Student: The target is a bacterial 4Fe-4S ferredoxin-type domain-containing protein.

Target sequence: MPEVKISERFCKGCGLCVWACPKGVLEISLKANAAGIRPAVPKVDVECTACLNCAVICPDAAVEVYK

Starting antibody Fv: VH: QVQLQETGGGLVQPGGSMKISCVTSGFTLSDYAMSWVRQSPGKGLEWVAEIGSKSLLSTTYYAPSVKGRFTVSRDDSQNMVYLQMNNLRAEDTGIYYCAQGENGPSGMKYWGQGTTVTVSS VL: DIVLTQTPLTLPVSPGQRATISCRASQSSMFAGFDLLNWYQQKPGQPPKLLVHAATTLASGVPARFSGSGSGTDFTLTIHPVEPEDFATYYCQQIEFGSSTFGGGTKLEIK

The two are predicted to dock like this:
């Protein structure tokens, strides 16, 4: 099954990948990490179609999509 | 059936304040960004404000012409979107529409019928 | 930041003919190979109706006589053949994350 992963190291929480996803797979976390960033995270039970929009748009190369 | 209906328009003096509402039904409001678009006589459509979905933590965005004066907000549990308008000017006069896009960078498929705001002495 | 310039402001045509409406953007807005440019129709007393999104994709239920074309900064809406119900005002819209801009409109009038 397709899967999207977000690197907390690189993600700045800009929301572009959330906006870009036509299936609503991603959301901005309510919890800030140790750096004070609210990263993008995948939602539970929402199926990714591996369209790659999120990886393409990310300015920080924080998004990986696995098929 | 997706339905959007604006309410709360009327006459207000320059420098005054007004709050307008968008009543929504037929969809899960929290899943969608919602926008305000206005239209004045003789001028076209003007995007005013947007409030992001719950997935974007309801982040707000404003056109330069209204930033600092207008505040968009939402109450997803009551299916409501609001636009608080302060320090109103004559150029804010127009029909105000609420509109909904689908997920992703898409057009605005659903629109309300609009509510008229008139800023006049 | 983005300015959309529509031409002409008024376009007189006769039913059965071709109408061509132009929208030029001051800068490109593209995502995943798609131009984020939409077209709307508006009749008096009604809200806008989405006709085209992503520059070339017809919205559901829109007649095939409408077509969108162009890329980058130059876009066109074509109506062929023009039907009596098509006399209305047409707007282009360009989307960015967190922002949107409409063109000034083109009024399609009976000749």
């Amino acid at each position: 099954m397709p899967e999207v992963k977000i690197s907390e190291r690189f993600c700045k929480g800009c929301g572009l990948c959330v906006w870009a996803c036509p299936k609503g797979v991603l959301e901005i976390s309510l919890k800030a990490n140790a750096a004070g960033i609210r990263p993008a995270v995948p939602k539970v039970d929402v199926e990714c179609t591996a369209c790659l929009n999120c990886a393409v748009i990310c300015p920080d190369a924080a998004v990986e999509v696995y098929k | 059936q997706v339905q959007l209906q604006e309410t709360g328009g009327g006459l207000v003096q320059p420098g005054g304040s007004m709050k307008i509402s968008c009543v929504t039904s037929g969809f899960t409001l929290s899943d969608y960004a919602m926008s305000w678009v206005r239209q004045s006589p003789g001028k076209g459509l003007e995007w005013v404000a947007e409030i992001g979905s719950k997935s974007l933590l309801s982040t707000t965005y404003y056109a330069p012409s209204v930033k600092g004066r207008f505040t968009v907000s939402r109450d997803d549990s009551q299916n409501m979107v609001y636009l608080q308008m302060n320090n109103l000017r004559a150029e804010d006069t127009g029909i105000y529409y609420c509109a909904q896009g689908e997920n992703g960078p898409s057009g605005m498929k659903y629109w309300g019928q609009g509510t008229t705001v008139t800023v006049s002495s | 930041d983005i300015v959309l310039t529509q031409t002409p402001l008024t376009l007189p045509v006769s039913p059965g003919q071709r109408a061509t409406i132009s929208c030029r953007a001051s800068q490109s807005s593209m995502f995943a190979g798609f131009d984020l440019l939409n077209w709307y129709q508006q009749k008096p007393g009604q809200p806008p109706k989405l006709l085209v999104h992503a520059a070339t994709t017809l919205a559901s239920g829109v007649p095939a006589r409408f077509s969108g074309s162009g890329s980058g900064t130059d876009f066109t809406l074509t109506i062929h053949p023009v039907e009596p119900e098509d006399f209305a005002t047409y707007y282009c819209q360009q989307i960015e994350f967190g922002s949107s801009t409409f063109g000034g409109g083109t009024k399609l009038e009976i000749k």

Tutor: All structures and changes in binding here are predictions, not measurements.

Student: Numbering each chain sequentially, the first candidate combines heavy Gly104Trp and light Phe97Gln. The glycine grazes the target's Trp19, Ala20, Cys21 and Pro22; the phenylalanine packs against its Gly15, Leu16 and Trp19.

Tutor: The pair is predicted to be very damaging, and no reliable pose emerges. Tryptophan may crowd a tight spot, or polar glutamine may poorly replace a nonpolar ring.

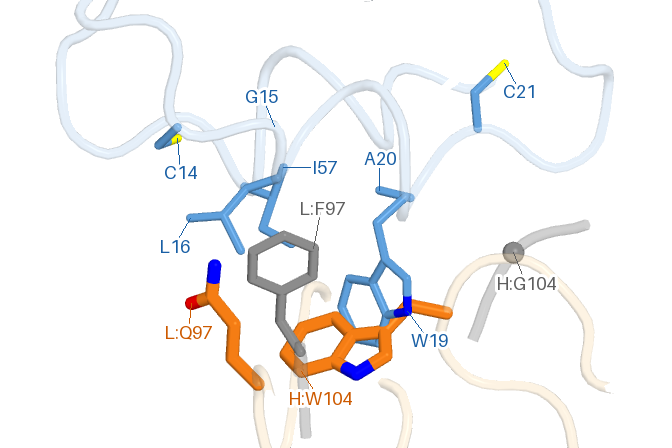
Heavy Gly104Trp and light Phe97Gln overlaid on the earlier pose near target Leu16, Trp19 and Ala20, with old side chains gray, new ones orange and target residues blue. Each close-up shows one of several predicted models, with close polar atoms joined by dashes; the discussion ignores those that don't recur across predictions.

Student: What about light Phe31Leu, in CDR-L1? The ring rests on target Ala20, Asn53 and Ile57.

Tutor: This candidate is predicted to bind more tightly and becomes the template. Leucine lies against target Trp19 and Ile57, so a smaller hydrophobic side chain may fit better between these helical residues.

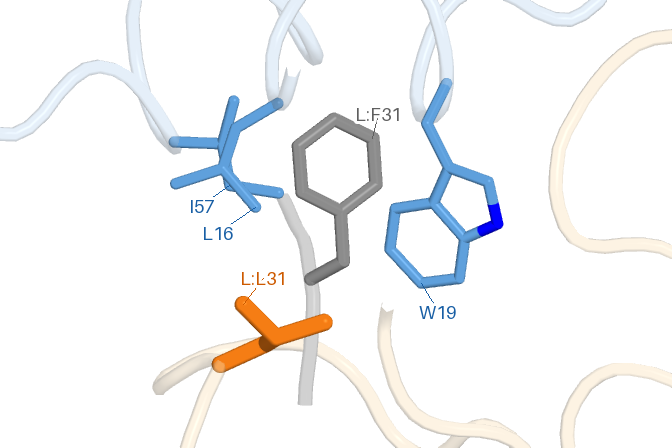
Light Phe31Leu with target Leu16, Trp19 and Ile57, the old binder overlaid on the new pose.

Student: Next come heavy Leu57Phe and light Phe97Met. The leucine touches target Ile28, and the phenylalanine covers Gly15, Leu16 and Trp19.

Tutor: Much weaker binding is predicted, with no dependable placement of the antibody. Both substitutions remain hydrophobic, so shape probably matters, though neither can be blamed individually.

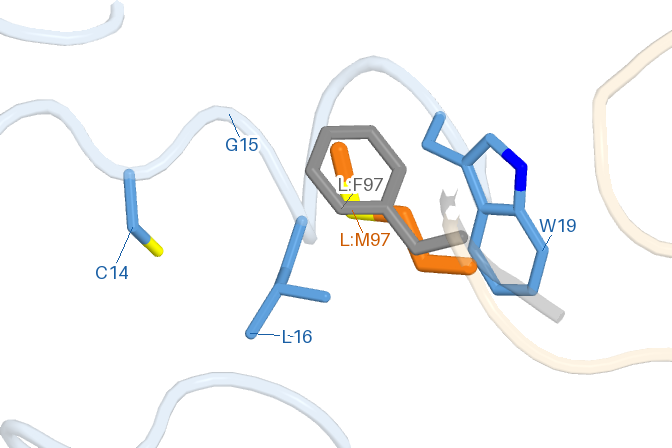
Light Phe97Met with target Gly15, Leu16 and Trp19.

Student: Suppose light Phe97Tyr, on that same patch, comes with heavy Pro105Leu? The CDR-H3 proline sits on target Trp19 and Ala20.

Tutor: Together they are predicted to be highly damaging. Tyrosine keeps target Leu16 and Trp19 and hydrogen-bonds to the Cys14 backbone, but the leucine only brushes Asn53, and heavy Asn103 loses target Pro22. The new bond apparently cannot offset a disturbed CDR-H3.

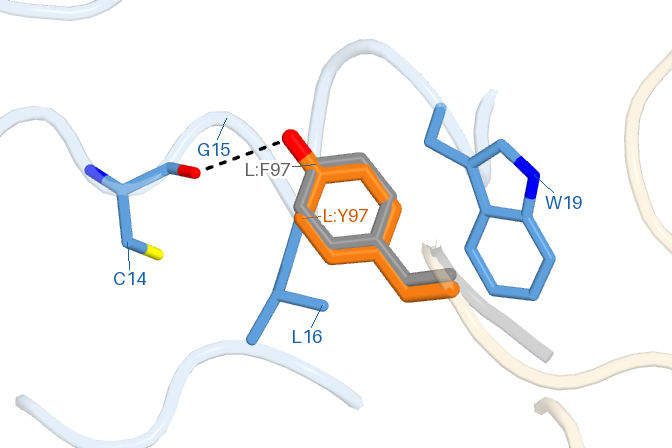
Light Phe97Tyr with target Cys14, Gly15, Leu16 and Trp19.

Student: Light Ile95, in CDR-L3, leans on target Trp19. How does light Ile95Ser fare?

Tutor: It is predicted to bind more weakly. Serine makes no lasting contact. Heavy Leu57 gains target Leu30, but heavy Asn103 loses target Pro22 and heavy Pro105 loses target Trp19. The isoleucine's bulk may help organize the loops around that tryptophan.

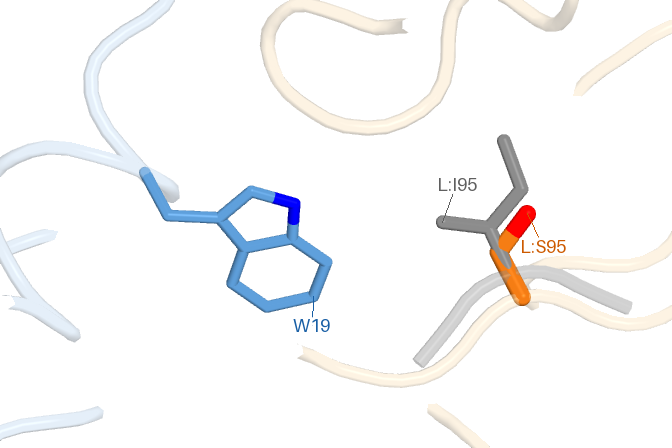
Light Ile95Ser with target Trp19.

Student: And heavy Pro105Leu with light Glu96Ile? The proline packs against target Trp19 and Ala20, while the glutamate just reaches Trp19.

Tutor: The prediction is severely damaging, without a trustworthy pose. Losing the proline is a plausible cause, since the other candidate lacking it also suffers, but neither isolates that substitution.

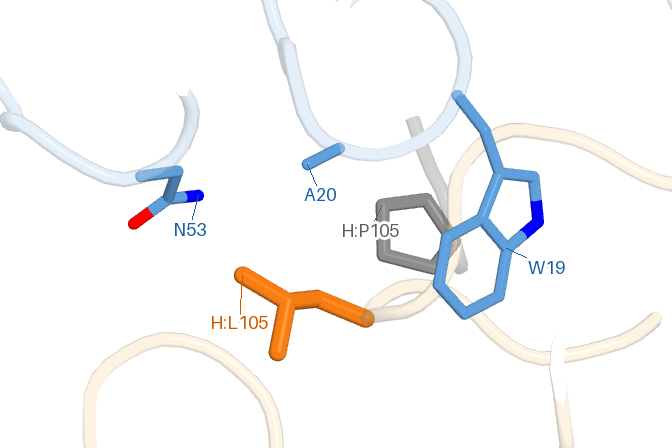
Heavy Pro105Leu with target Trp19, Ala20 and Asn53.

Student: Another candidate pairs heavy Ser55Lys with light Phe97Pro. The CDR-H2 serine lies against target Glu27 and hydrogen-bonds to Lys43, and its backbone bonds to that of Ile28. The phenylalanine covers target Gly15, Leu16 and Trp19.

Tutor: Binding is predicted to be far weaker, and the pose is uncertain. Lysine could repel target Lys43, while proline removes the aromatic ring and may bend CDR-L3.

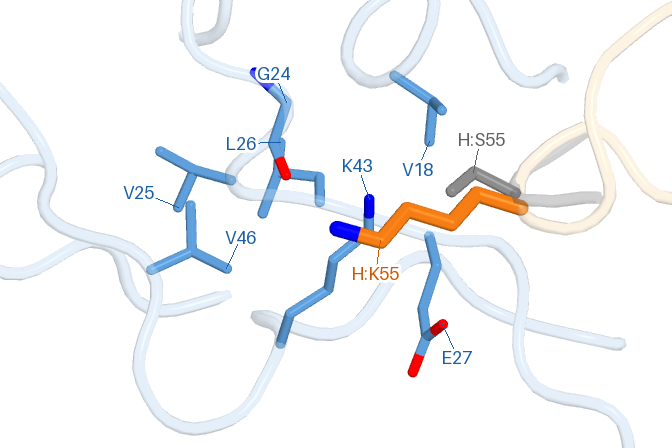
Heavy Ser55Lys overlaid on the earlier pose near target Leu26, Glu27 and Lys43.

Student: What does light Glu96Trp do? The glutamate has only that glancing contact with target Trp19.

Tutor: It is predicted to be advantageous, and joins light Leu31 in the template. The new ring packs against target Trp19 and Ile57. A large aromatic group probably suits this nonpolar surface better than a charge does.

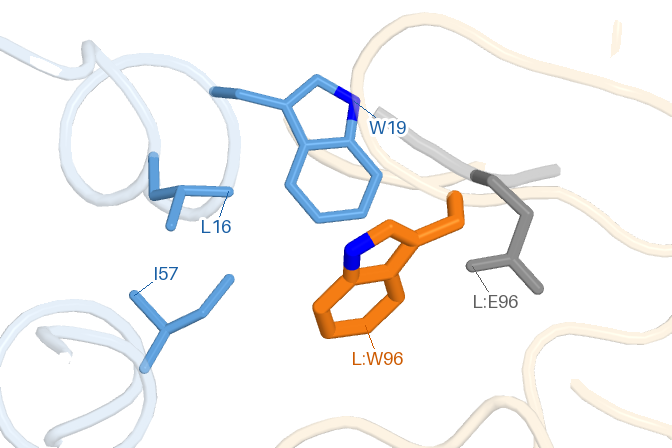
Light Glu96Trp with target Leu16, Trp19 and Ile57.

Student: How about heavy Pro105Ile alone, replacing the proline on target Trp19 and Ala20?

Tutor: That is predicted to be very damaging. Isoleucine merely skims target Asn53. Heavy Leu56 gains target Trp19, but heavy Gly104 loses a backbone hydrogen bond to target Cys21, and light Trp96 leaves target Trp19 and Ile57. Proline's compact, rigid ring seems to set the loop in a way neither isoleucine nor leucine reproduces.

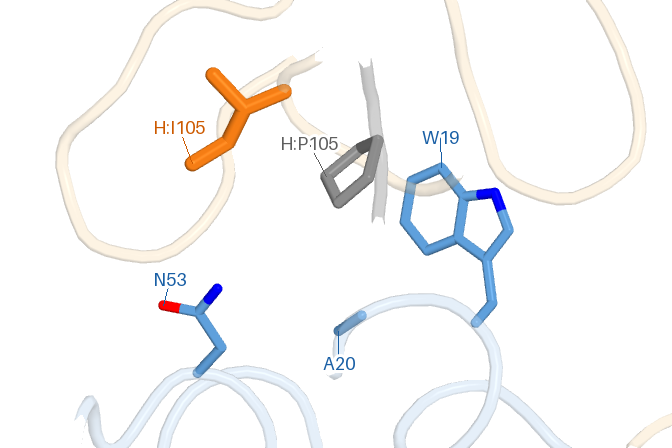
Heavy Pro105Ile with target Trp19, Ala20 and Asn53.

Student: In this template, heavy Leu57 touches target Ile28 and Leu30. What happens with heavy Leu57Ile?

Tutor: Weaker binding is predicted. Isoleucine keeps target Ile28 but loses Leu30, perhaps because branching nearer the backbone shortens its reach.

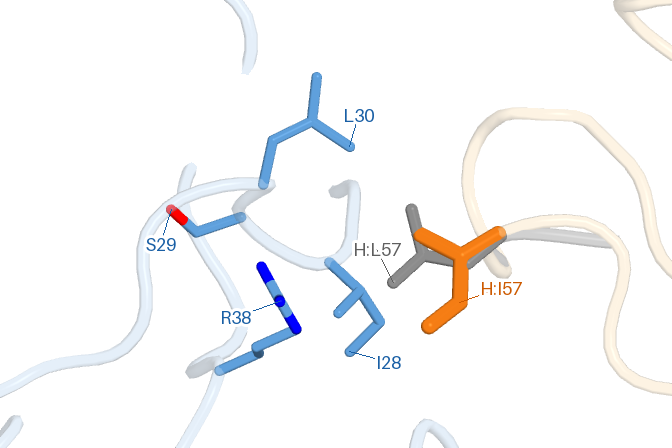
Heavy Leu57Ile with target Ile28, Leu30 and Arg38.

Student: Now consider heavy Ser55Ile with heavy Leu56Met. The serine contacts target Glu27, Ile28 and Lys43; the leucine rests on Gly15 and Val18.

Tutor: This candidate is predicted to bind much more weakly, with no convincing pose. Isoleucine cannot hydrogen-bond to target Lys43 through its side chain, which may matter, but methionine's share is unknown.

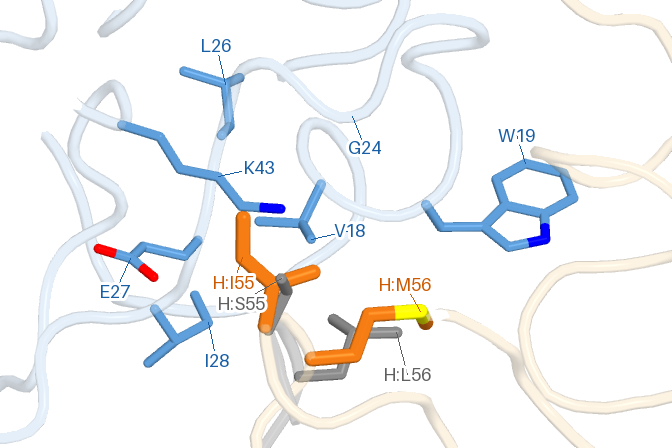
Heavy Ser55Ile and Leu56Met overlaid on the earlier pose near target Val18, Glu27, Ile28 and Lys43.

Student: And heavy Ser55Val by itself, beside the same target Glu27, Ile28 and Lys43?

Tutor: It too is predicted to be highly damaging, and no reliable pose appears. Valine lacks the hydroxyl, and its branching may crowd the backbone pairing with target Ile28. The site seems to need a small polar group compatible with target Lys43.

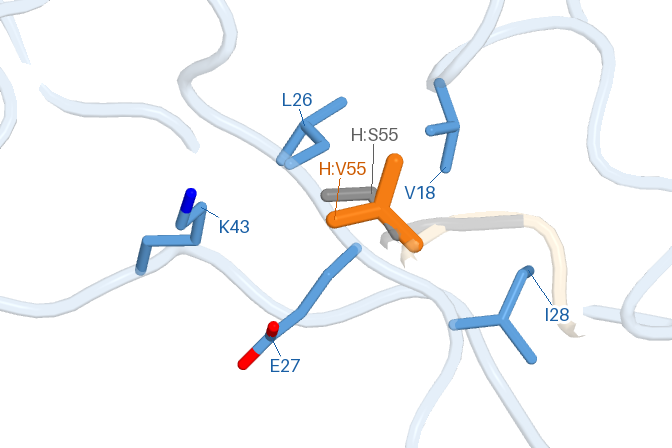
Heavy Ser55Val with target Glu27, Ile28 and Lys43.

Student: What of heavy Leu57Trp, where leucine lies on target Ile28 and Leu30?

Tutor: Far weaker binding is predicted. Tryptophan keeps both contacts and adds target Arg38, so contacts alone don't explain the loss. With phenylalanine and isoleucine also appearing in weaker candidates, leucine's particular shape may count.

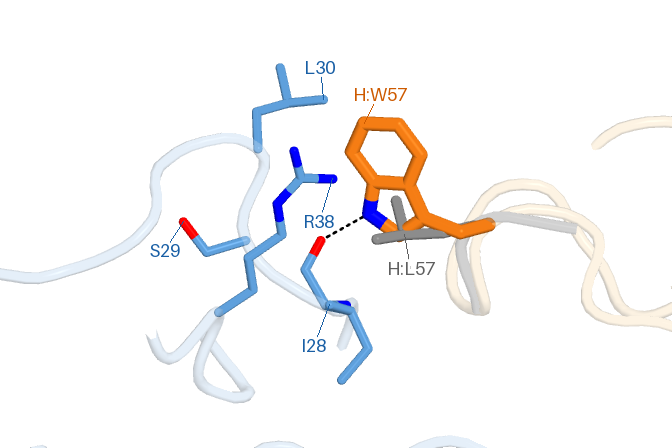
Heavy Leu57Trp with target Ile28, Leu30 and Arg38.

Student: Light Leu36 packs against target Trp19. What about light Leu36Ile?

Tutor: The substitution is predicted to be damaging. Isoleucine still touches target Trp19, but heavy Asn103 loses target Pro22, heavy Gly104 loses its bond to target Cys21, and light Leu31 loses target Ala20. The altered branching may nudge neighboring loops out of place.

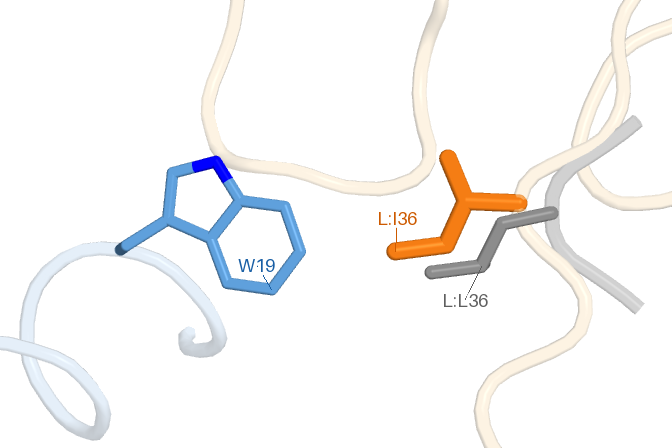
Light Leu36Ile with target Trp19.

Student: Then there is heavy Ser55Asp with heavy Asn103Ile. The serine contacts target Glu27, Ile28 and Lys43, and the asparagine rests on Pro22.

Tutor: The pair is predicted to be advantageous, and both enter the template. Aspartate keeps the backbone bond to target Ile28 and the packing against Glu27, and forms a salt bridge with Lys43. Isoleucine only grazes target Cys21, Pro22 and Gly24, and heavy Gly104 loses its bond to target Cys21. The salt bridge plausibly outweighs repulsion from target Glu27, though neither substitution is tested alone.

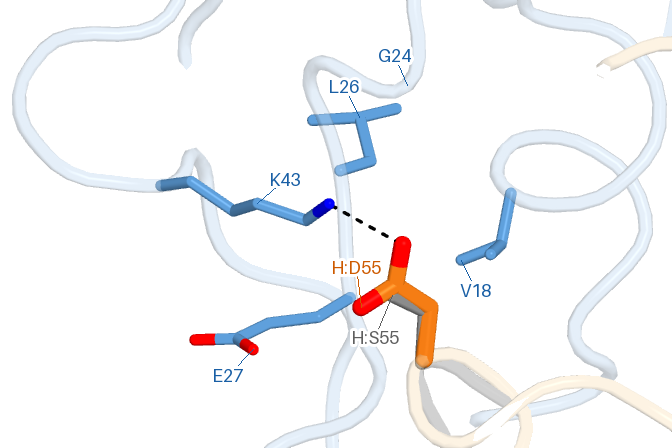
Heavy Ser55Asp with target Leu26, Glu27 and Lys43.

Student: Which design is best overall?

Tutor: The one carrying light Phe31Leu and Glu96Trp with heavy Ser55Asp and Asn103Ile. It is predicted to bind far more tightly than the starting antibody, with a confidently modelled interface.

Final sequence: VH: QVQLQETGGGLVQPGGSMKISCVTSGFTLSDYAMSWVRQSPGKGLEWVAEIGSKDLLSTTYYAPSVKGRFTVSRDDSQNMVYLQMNNLRAEDTGIYYCAQGEIGPSGMKYWGQGTTVTVSS VL: DIVLTQTPLTLPVSPGQRATISCRASQSSMLAGFDLLNWYQQKPGQPPKLLVHAATTLASGVPARFSGSGSGTDFTLTIHPVEPEDFATYYCQQIWFGSSTFGGGTKLEIK

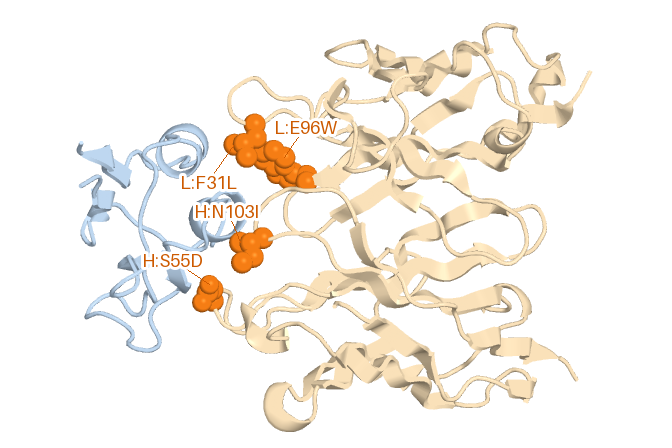
The whole final complex, with the target pale blue, the binder pale orange and side chains that differ from the start as orange spheres.

Student: So what does this target want from a binder?

Tutor: The predictions favor close nonpolar packing around target Trp19 and its helical neighbors: rigid proline at heavy 105, leucines at light 31 and 36, hydrophobic isoleucine at light 95 and tryptophan at light 96. Light Phe97, on target Gly15, Leu16 and Trp19, and heavy Leu56, on target Gly15 and Val18, look worth keeping, although neither is changed alone.

Along the target's strand, they favor leucine at heavy 57 against Ile28, and a small polar or acidic residue at heavy 55 that pairs with the Ile28 backbone and engages Lys43.

They disfavor branched nonpolar residues at heavy 55 and 105, tryptophan at heavy 57, serine at light 95, and isoleucine in place of heavy Leu57 or light Leu36. Extra bulk is predicted to help at light 96, where the old residue hardly reaches the target, but more contacts do not by themselves mean tighter predicted binding.